The target was an XRE family transcriptional regulator from Pseudomonadota.

Target sequence: MANKLTIPAELPDENDLRAVLAYNMRLFRVNKGWSQEELARQCGLDRTYVSAIERKRWNIALSNIEKMANALGIPAYELLLPPQARLAMMSQNI

Starting minibinder sequence: SRRRARAIDRVLDRYLRRLEALIEDVARAGGGSLNPSFPRRYRRLLRSLARDLARYDRRFGRLARRFARLPLSPVDKLIAFNYLYRTVRRRARQ

Structure prediction before any mutation:
Amino acid sequence: MANKLTIPAELPDENDLRAVLAYNMRLFRVNKGWSQEELARQCGLDRTYVSAIERKRWNIALSNIEKMANALGIPAYELLLPPQARLAMMSQNI
Amino acid sequence: SRRRARAIDRVLDRYLRRLEALIEDVARAGGGSLNPSFPRRYRRLLRSLARDLARYDRRFGRLARRFARLPLSPVDKLIAFNYLYRTVRRRARQ
């Protein structure tokens, strides 16, 4: 199992909060240079739990979203902001 | 053609791997994507991608050069790369 720092290849369905969360978790941890294991360690969460969230297989308690956001050093809403909103701002300058 | 599209796919995949390696290098230095060298290395990487894409289609080269110049945060640079990757791949197939 390669523990590579990979950027998600596909944009999430912006109306699917689990997909948006999974995308953003991976995006922000990769930005930190963190594996799933490192994110889990920083949050005090189990690595398998972090992995399950990124695979969109898990309903997530708000408290765990808060823990991840705190570990990542971002406001919690950033984990729920669809990347399409960021892209819309970028595309005006492209 | 299908050959041209596959060649473009290979270029895109090569640069995705190079971006991943850059992120890992910066992470080992202790700063993640916030490391001062990341913006310069990212821009250089996109300029090189632009040159390689231009061999197949000058429009793809111009698009990548435009992305290289965008004043983006580190996280937004990752999102922008994925958008560029997907856009070129899609357009190469019509």

All structures here, and all verdicts on whether binding rose, fell or held steady, were computed rather than measured.

The first mutant carried p.Asn82Ala in helix 4 of the binder. The starting design, our initial reference, could not be placed reliably on the target, so the partners of Asn82 were unknown. The predicted affinity declined. The mutant had no dependable placement either, leaving no contacts to explain the result.

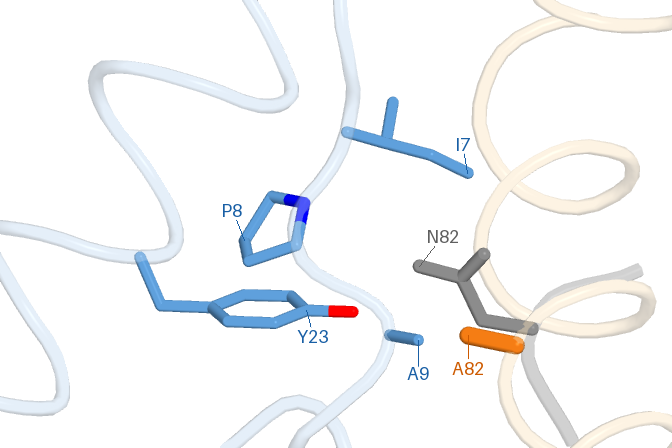
The site of p.Asn82Ala, with the old side chain in gray, the new one in orange, and target Ile7, Pro8, Ala9 and Tyr23 in blue. Only one of the repeated predictions is pictured each time, with dashes for its possible hydrogen bonds; some don't hold up in repeat predictions, and the text doesn't count them.

Also in helix 4, p.Leu78Arg and p.Ile79Met replaced neighbouring hydrophobic residues whose contacts were unknown. With this pair, the calculations suggested, the binder might well hold the target less avidly. Its position remained uncertain. Putting a charge in place of leucine could have been costly, but that effect could not be separated from the methionine's.

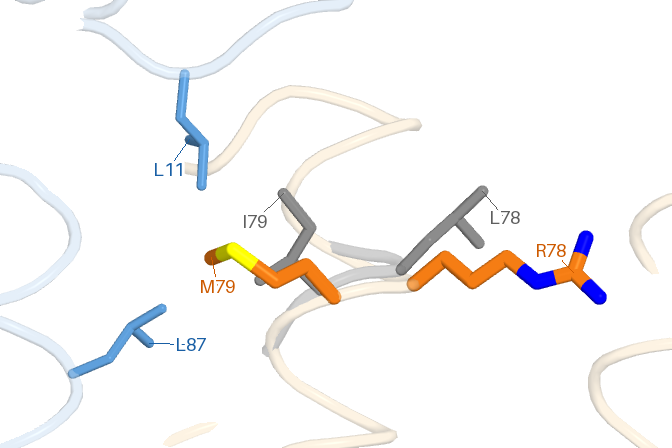
The mutations p.Leu78Arg and p.Ile79Met near target Leu11 and Leu87, with the old binder laid onto the new pose.

The mutation p.Leu70Trp enlarged a binder loop residue with no established partners. In this mutant, interaction with the target was expected to be essentially unaffected. Trp70 lay against target Met90, Ser91 and Ile94, but covering that surface apparently brought no net benefit.

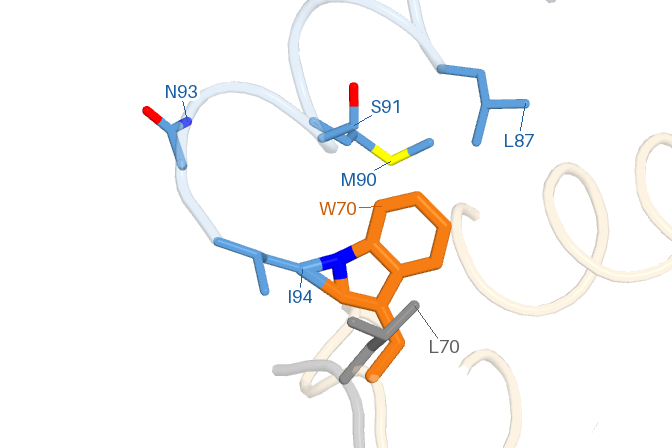
The site of p.Leu70Trp, with target Met90, Ser91 and Ile94.

Next, p.Glu24Lys reversed a charge in helix 1 while p.Ile79Trp added bulk to helix 4, again at positions without defined contacts. Binding was evaluated for the pair, which was predicted to hurt it. No trustworthy arrangement of the complex emerged, so the cause stayed open.

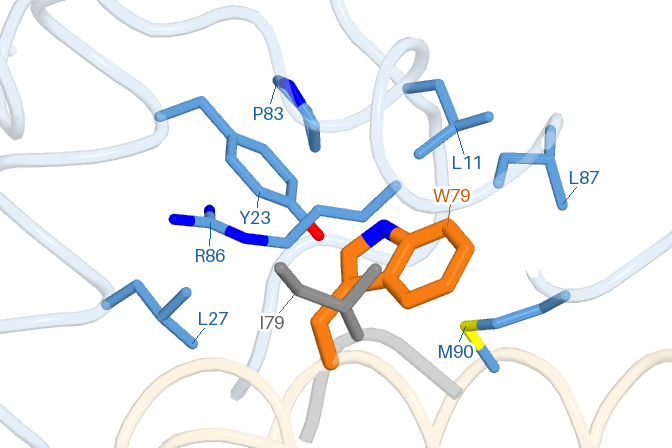
A close view of p.Ile79Trp among target Tyr23, Leu27, Pro83 and Leu87.

In helix 1, p.Glu20Asn exchanged an acidic residue of unknown contacts for a shorter, neutral amide. Checked in silico, it looked like a large upgrade, and it became the reference. The binder now had a well-defined position, with Asn20 resting on target Thr6 and hydrogen bonding to the backbone of Ile7. An amide can donate hydrogen bonds as well as accept them, which probably suited this target loop better than a carboxylate did.

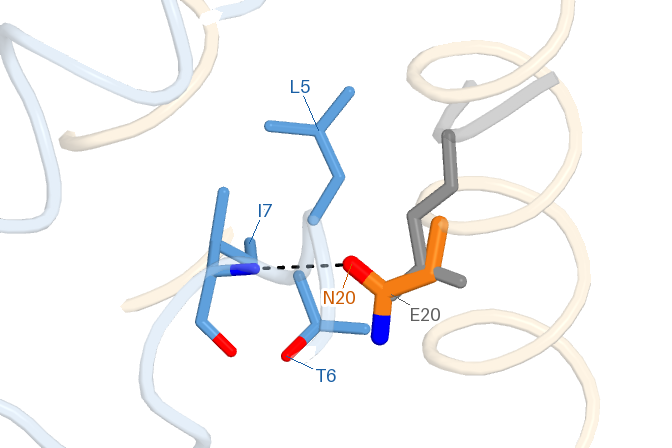
The mutation p.Glu20Asn beside target Leu5, Thr6 and Ile7.

The new reference was changed by p.Ile23His in helix 1 and p.Leu72Ile in a loop. Ile23 had touched target Val30, and Leu72 had touched target Met90. What followed was a severe impairment of predicted binding, and the complex lost its defined arrangement. A polar ring may have fitted poorly against valine, although the altered branching at position 72 could also have mattered.

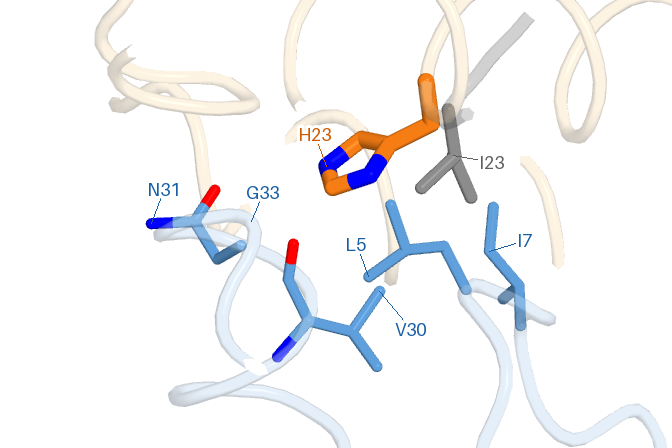
The site of p.Ile23His, with target Leu5, Ile7 and Val30.

Both p.Leu16Asn and p.Ala27Gly fell in helix 1, where Leu16 had met target Ile7 and Ala9, and Ala27 had met target Gly33. Computed affinity dropped far below the reference, and this mutant could not be placed reliably. Lost hydrophobic surface and glycine's tendency to loosen helices were both plausible causes.

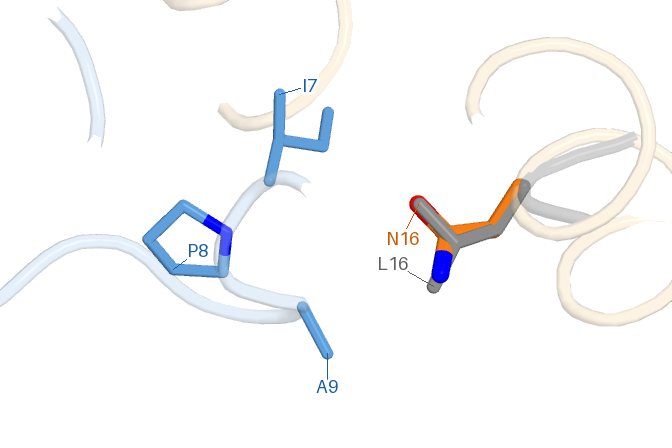
The mutation p.Leu16Asn near target Ile7, Pro8 and Ala9, with the mutant laid onto the earlier design's pose.

Another pair combined p.Leu16His, at that same contact with target Ile7 and Ala9, with p.Arg86Gln in helix 4, where arginine had leaned on target Leu11. With these, the binder was predicted to bind far more avidly, and both were carried forward. His16 hydrogen bonded to the target backbone at Ile7, Pro8 and Ala9, while Gln86 lay against target Glu10. Binder Asn82 gained a hydrogen bond to the backbone of Ala9, though contacts from binder Ala27 to target Gly33 and binder Leu78 to target Asn31 lapsed. A firmer hold on the target loop's backbone seemed the likely reason, but neither mutation was tested alone.

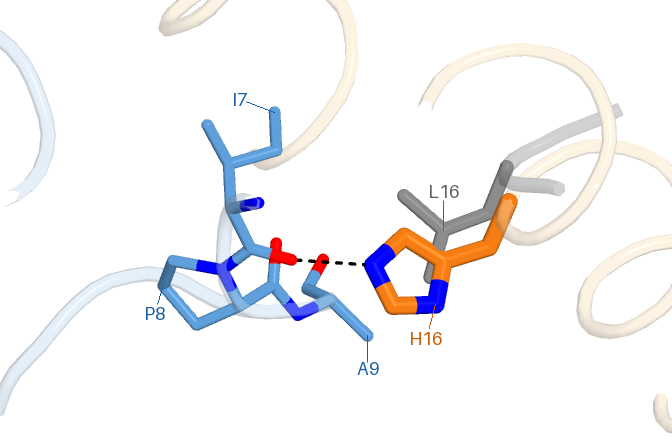
A close view of p.Leu16His with target Ile7, Pro8 and Ala9.

The mutations p.Ser33Leu and p.Leu72Trp altered binder loops. Ser33 had hydrogen bonded to target Asn31, and Leu72 had rested on target Met90. In the modelled mutant, interaction with the target was favoured, making it the reference. Leu33 gave up a hydrogen bond to Asn31 but kept the backbone-to-backbone one, while Trp72 spread across target Leu87, Met90 and Ile94. The broad ring plausibly covered this hydrophobic patch better, though the gain belonged to the pair.

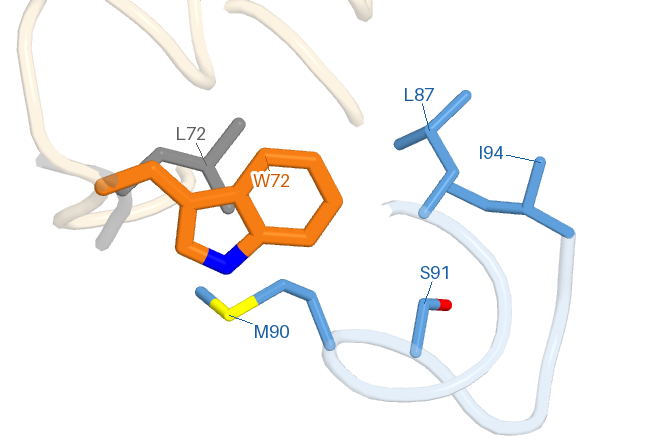
The site of p.Leu72Trp, with target Leu87, Met90, Ser91 and Ile94.

In helix 4, p.Pro74Lys replaced a proline that only grazed target Asn31, and p.Tyr85Arg replaced a ring lying on target Ala9 and Glu10. Evaluated computationally, the pair hurt binding badly. Lys74 stayed marginal, and Arg85 hydrogen bonded to the backbone of Ala9, but binder His16 lost its bonds to target Pro8 and Ala9. The new bond apparently could not offset the missing ring and the disturbed network.

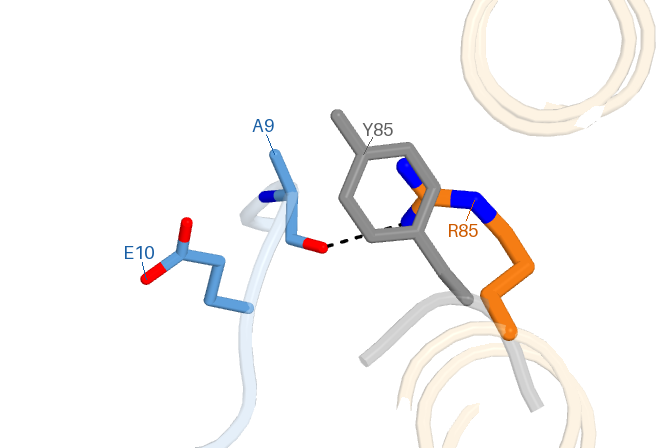
The mutation p.Tyr85Arg beside target Ala9 and Glu10.

The next mutant joined p.Leu33Val, at the loop contact with target Asn31, to p.Tyr85Leu, at the contact with target Ala9 and Glu10. In silico, it looked like a major downgrade. Val33 still touched Asn31 but lacked the backbone hydrogen bond, Leu85 found no lasting partner, and binder His16 lost its bond to Ala9. Either substitution could have driven the loss.

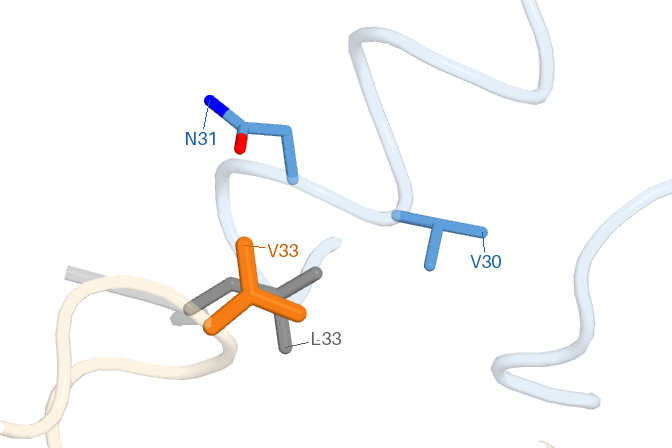
A close view of p.Leu33Val with target Val30 and Asn31.

Helix 1 was then changed by p.Ala27Leu, at an alanine that by now sat against target Leu5. No net effect on predicted binding followed. The leucine kept that contact and also reached target Val30 and Gly33, while binder Ile23 lost touch with Leu5. The gains and losses may have cancelled, and alanine stayed.

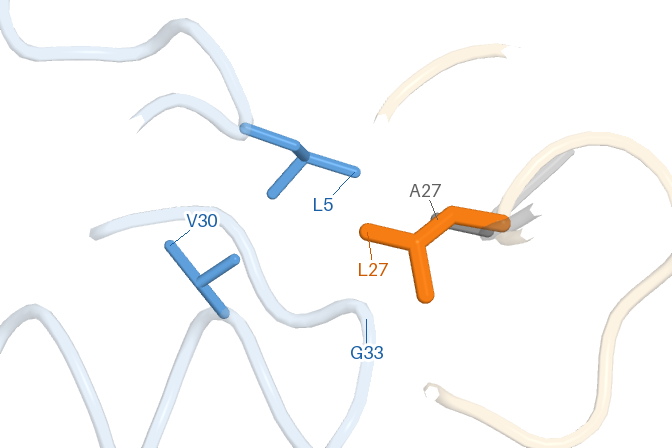
The site of p.Ala27Leu, with target Leu5, Val30 and Gly33.

The mutation p.Asn82Tyr revisited helix 4. In the reference, Asn82 hydrogen bonded to target Tyr23 and the backbone of Pro8 and Ala9, and also touched Glu10 and Leu11. Predicted affinity fell steeply. Tyr82 contacted Ala9 and Leu11 but made none of those bonds, and binder His16 lost its own to Pro8 and Ala9. The site seemed to call for a compact amide, which a bulky ring could not imitate.

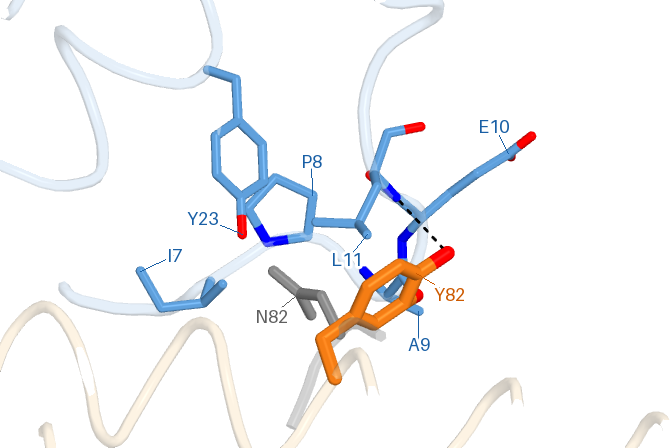
The mutation p.Asn82Tyr beside target residues Ile7 to Leu11 and Tyr23.

Nearby, p.Leu78Pro replaced a helix 4 leucine nestled against target Ile7 and Leu27. With proline there, the binder was expected to bind far less avidly. Pro78 kept both partners, but binder His16 lost its bond to target Pro8, and binder Asn82 its contact with target Glu10. Proline lacks the backbone hydrogen that helices rely on, so it may have distorted this one.

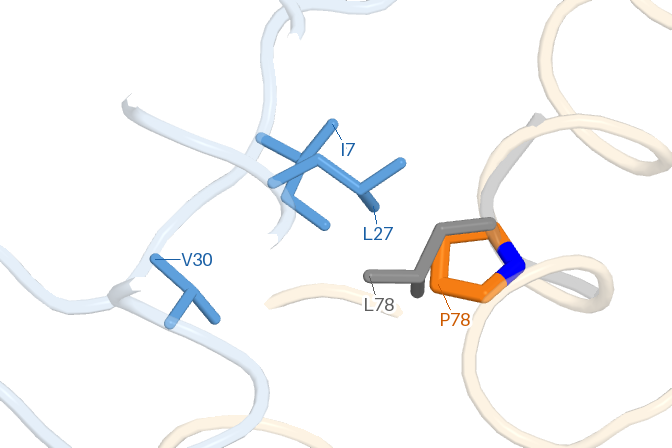
A close view of p.Leu78Pro with target Ile7, Leu27 and Val30.

The pair p.Pro74His and p.Tyr85Val again changed the residues that brushed target Asn31 and covered target Ala9 and Glu10, respectively. In this mutant, the modelled interaction was disfavoured. His74 hardly reached the target, Val85 made no stable contact, and binder His16 lost its bonds to target Ile7 and Ala9. Every mutant lacking Tyr85 had weakened the His16 network, suggesting that the ring supported it, although a second mutation was always present.

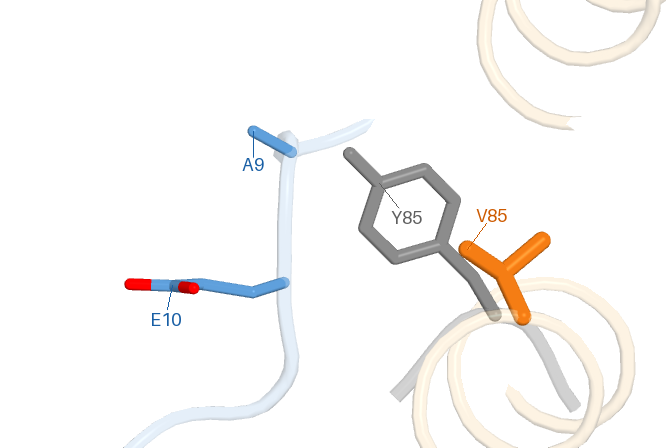
The site of p.Tyr85Val, with target Ala9 and Glu10.

In helix 3, p.Phe67Val shrank a side chain that touched target Ile94. When binding was computed, the mutation neither helped nor hurt. Val67 had no persistent contact with the target, so this interaction appeared dispensable, perhaps because binder Trp72 also covered Ile94.

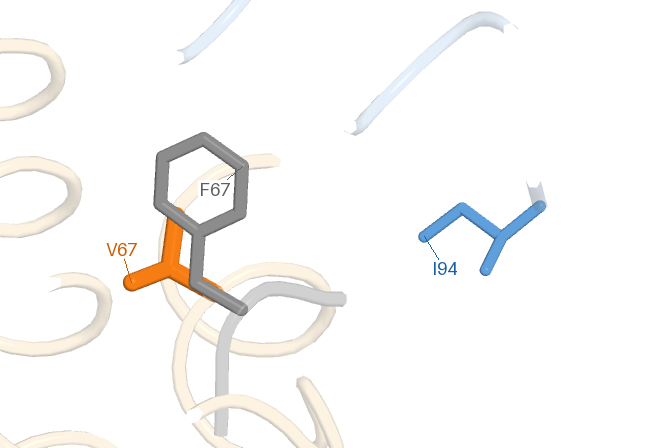
The mutation p.Phe67Val beside target Ile94.

Next came p.Glu24Asp in helix 1 and p.Arg89Leu in helix 4. Glu24 had lain against target Leu5 and hydrogen bonded to its backbone, while Arg89 had formed a salt bridge with target Glu10. Checked in silico, the pair looked like a wash. Asp24 kept the hydrogen bond and touched target Lys4, whereas Leu89 had no steady partner. The salt bridge may have been worth little, as is common on protein surfaces, or the aspartate may have compensated.

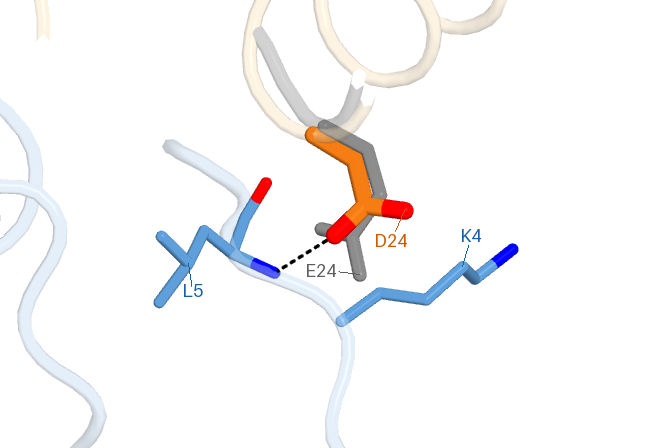
A close view of p.Glu24Asp with target Lys4 and Leu5.

The binder was also changed by p.His16Val and p.Asn82Ala, at the residues in helices 1 and 4 that both bonded to the backbone of target Pro8 and Ala9. The predicted consequence was impaired binding. Val16 merely touched Ala9, and Ala82 only target Leu11. Neither side chain can form hydrogen bonds, which probably explained the decline, though their shares were unresolved.

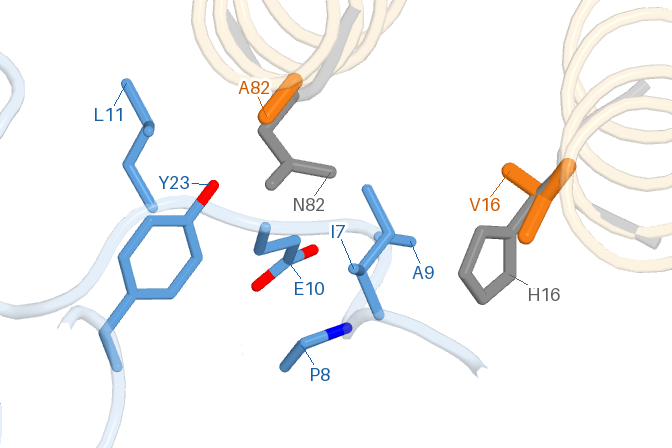
The mutations p.His16Val and p.Asn82Ala with target residues Ile7 to Leu11 and Tyr23.

On its own, p.Asn82Ile put a similarly sized hydrophobic residue where asparagine had bonded to target Pro8, Ala9 and Tyr23. Computed affinity declined from the reference. Ile82 fitted against target Ile7, Ala9, Glu10 and Leu11 without hydrogen bonds, and binder His16 lost its bonds to Pro8 and Ala9. Close packing, it seemed, could not replace the amide's polar contacts.

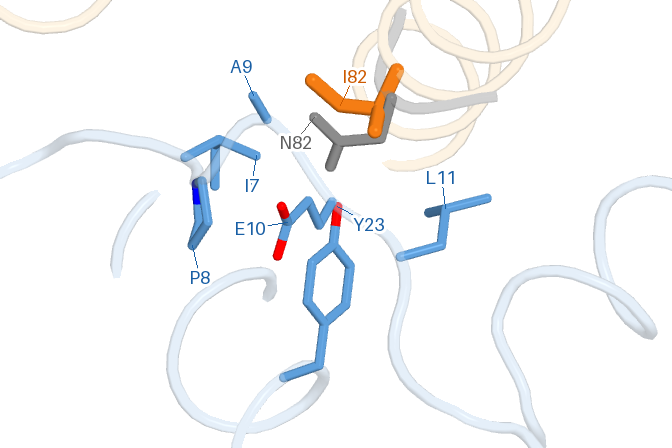
The site of p.Asn82Ile, with target residues Ile7 to Leu11 and Tyr23.

The best design overall carried p.Leu16His, p.Glu20Asn, p.Ser33Leu, p.Leu72Trp and p.Arg86Gln. It had a confidently modelled interface and was predicted to bind far better than the start.

Final sequence: SRRRARAIDRVLDRYHRRLNALIEDVARAGGGLLNPSFPRRYRRLLRSLARDLARYDRRFGRLARRFARLPWSPVDKLIAFNYLYQTVRRRARQ

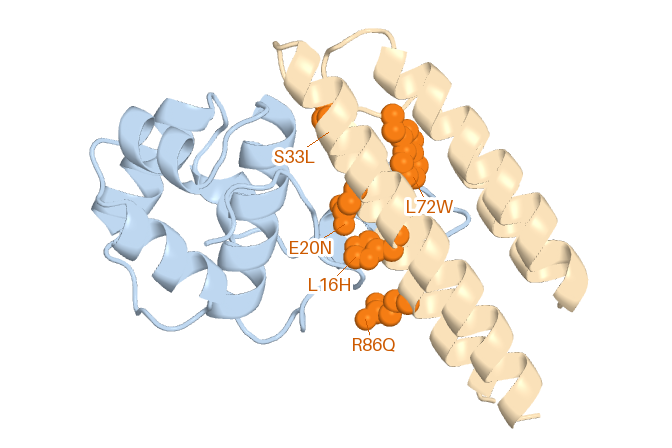
The whole final complex, with the target in pale blue, the binder in pale orange, and side chains that differ from the start as orange spheres.

Above all, the predictions favoured a binder that offered hydrogen bonds to the backbone of the target loop from Leu5 to Ala9. On the binder, that meant histidine at 16 and asparagine at 20 and 82, with single mutations supporting both asparagines. Polarity alone was no guarantee, since the mutant containing Asn16 fared poorly. Around this core, the favoured designs had Tyr85 over target Ala9 and Glu10, hydrophobic residues at binder positions 23, 78 and 79, a backbone hydrogen bond from position 33 to target Asn31, and Trp72 across target Leu87, Met90 and Ile94. Most of that evidence came from paired mutations.

Binder positions 27 and 67 were more forgiving, as was shortening the acid at 24 together with removing Arg89. The predictions argued against replacing Asn82 with a hydrophobic or aromatic residue, putting proline at 78 and, less directly, giving up the ring at 85. Extra contact alone did not reliably help, while mutants that broke the His16 hydrogen bonds consistently fell behind in predicted binding.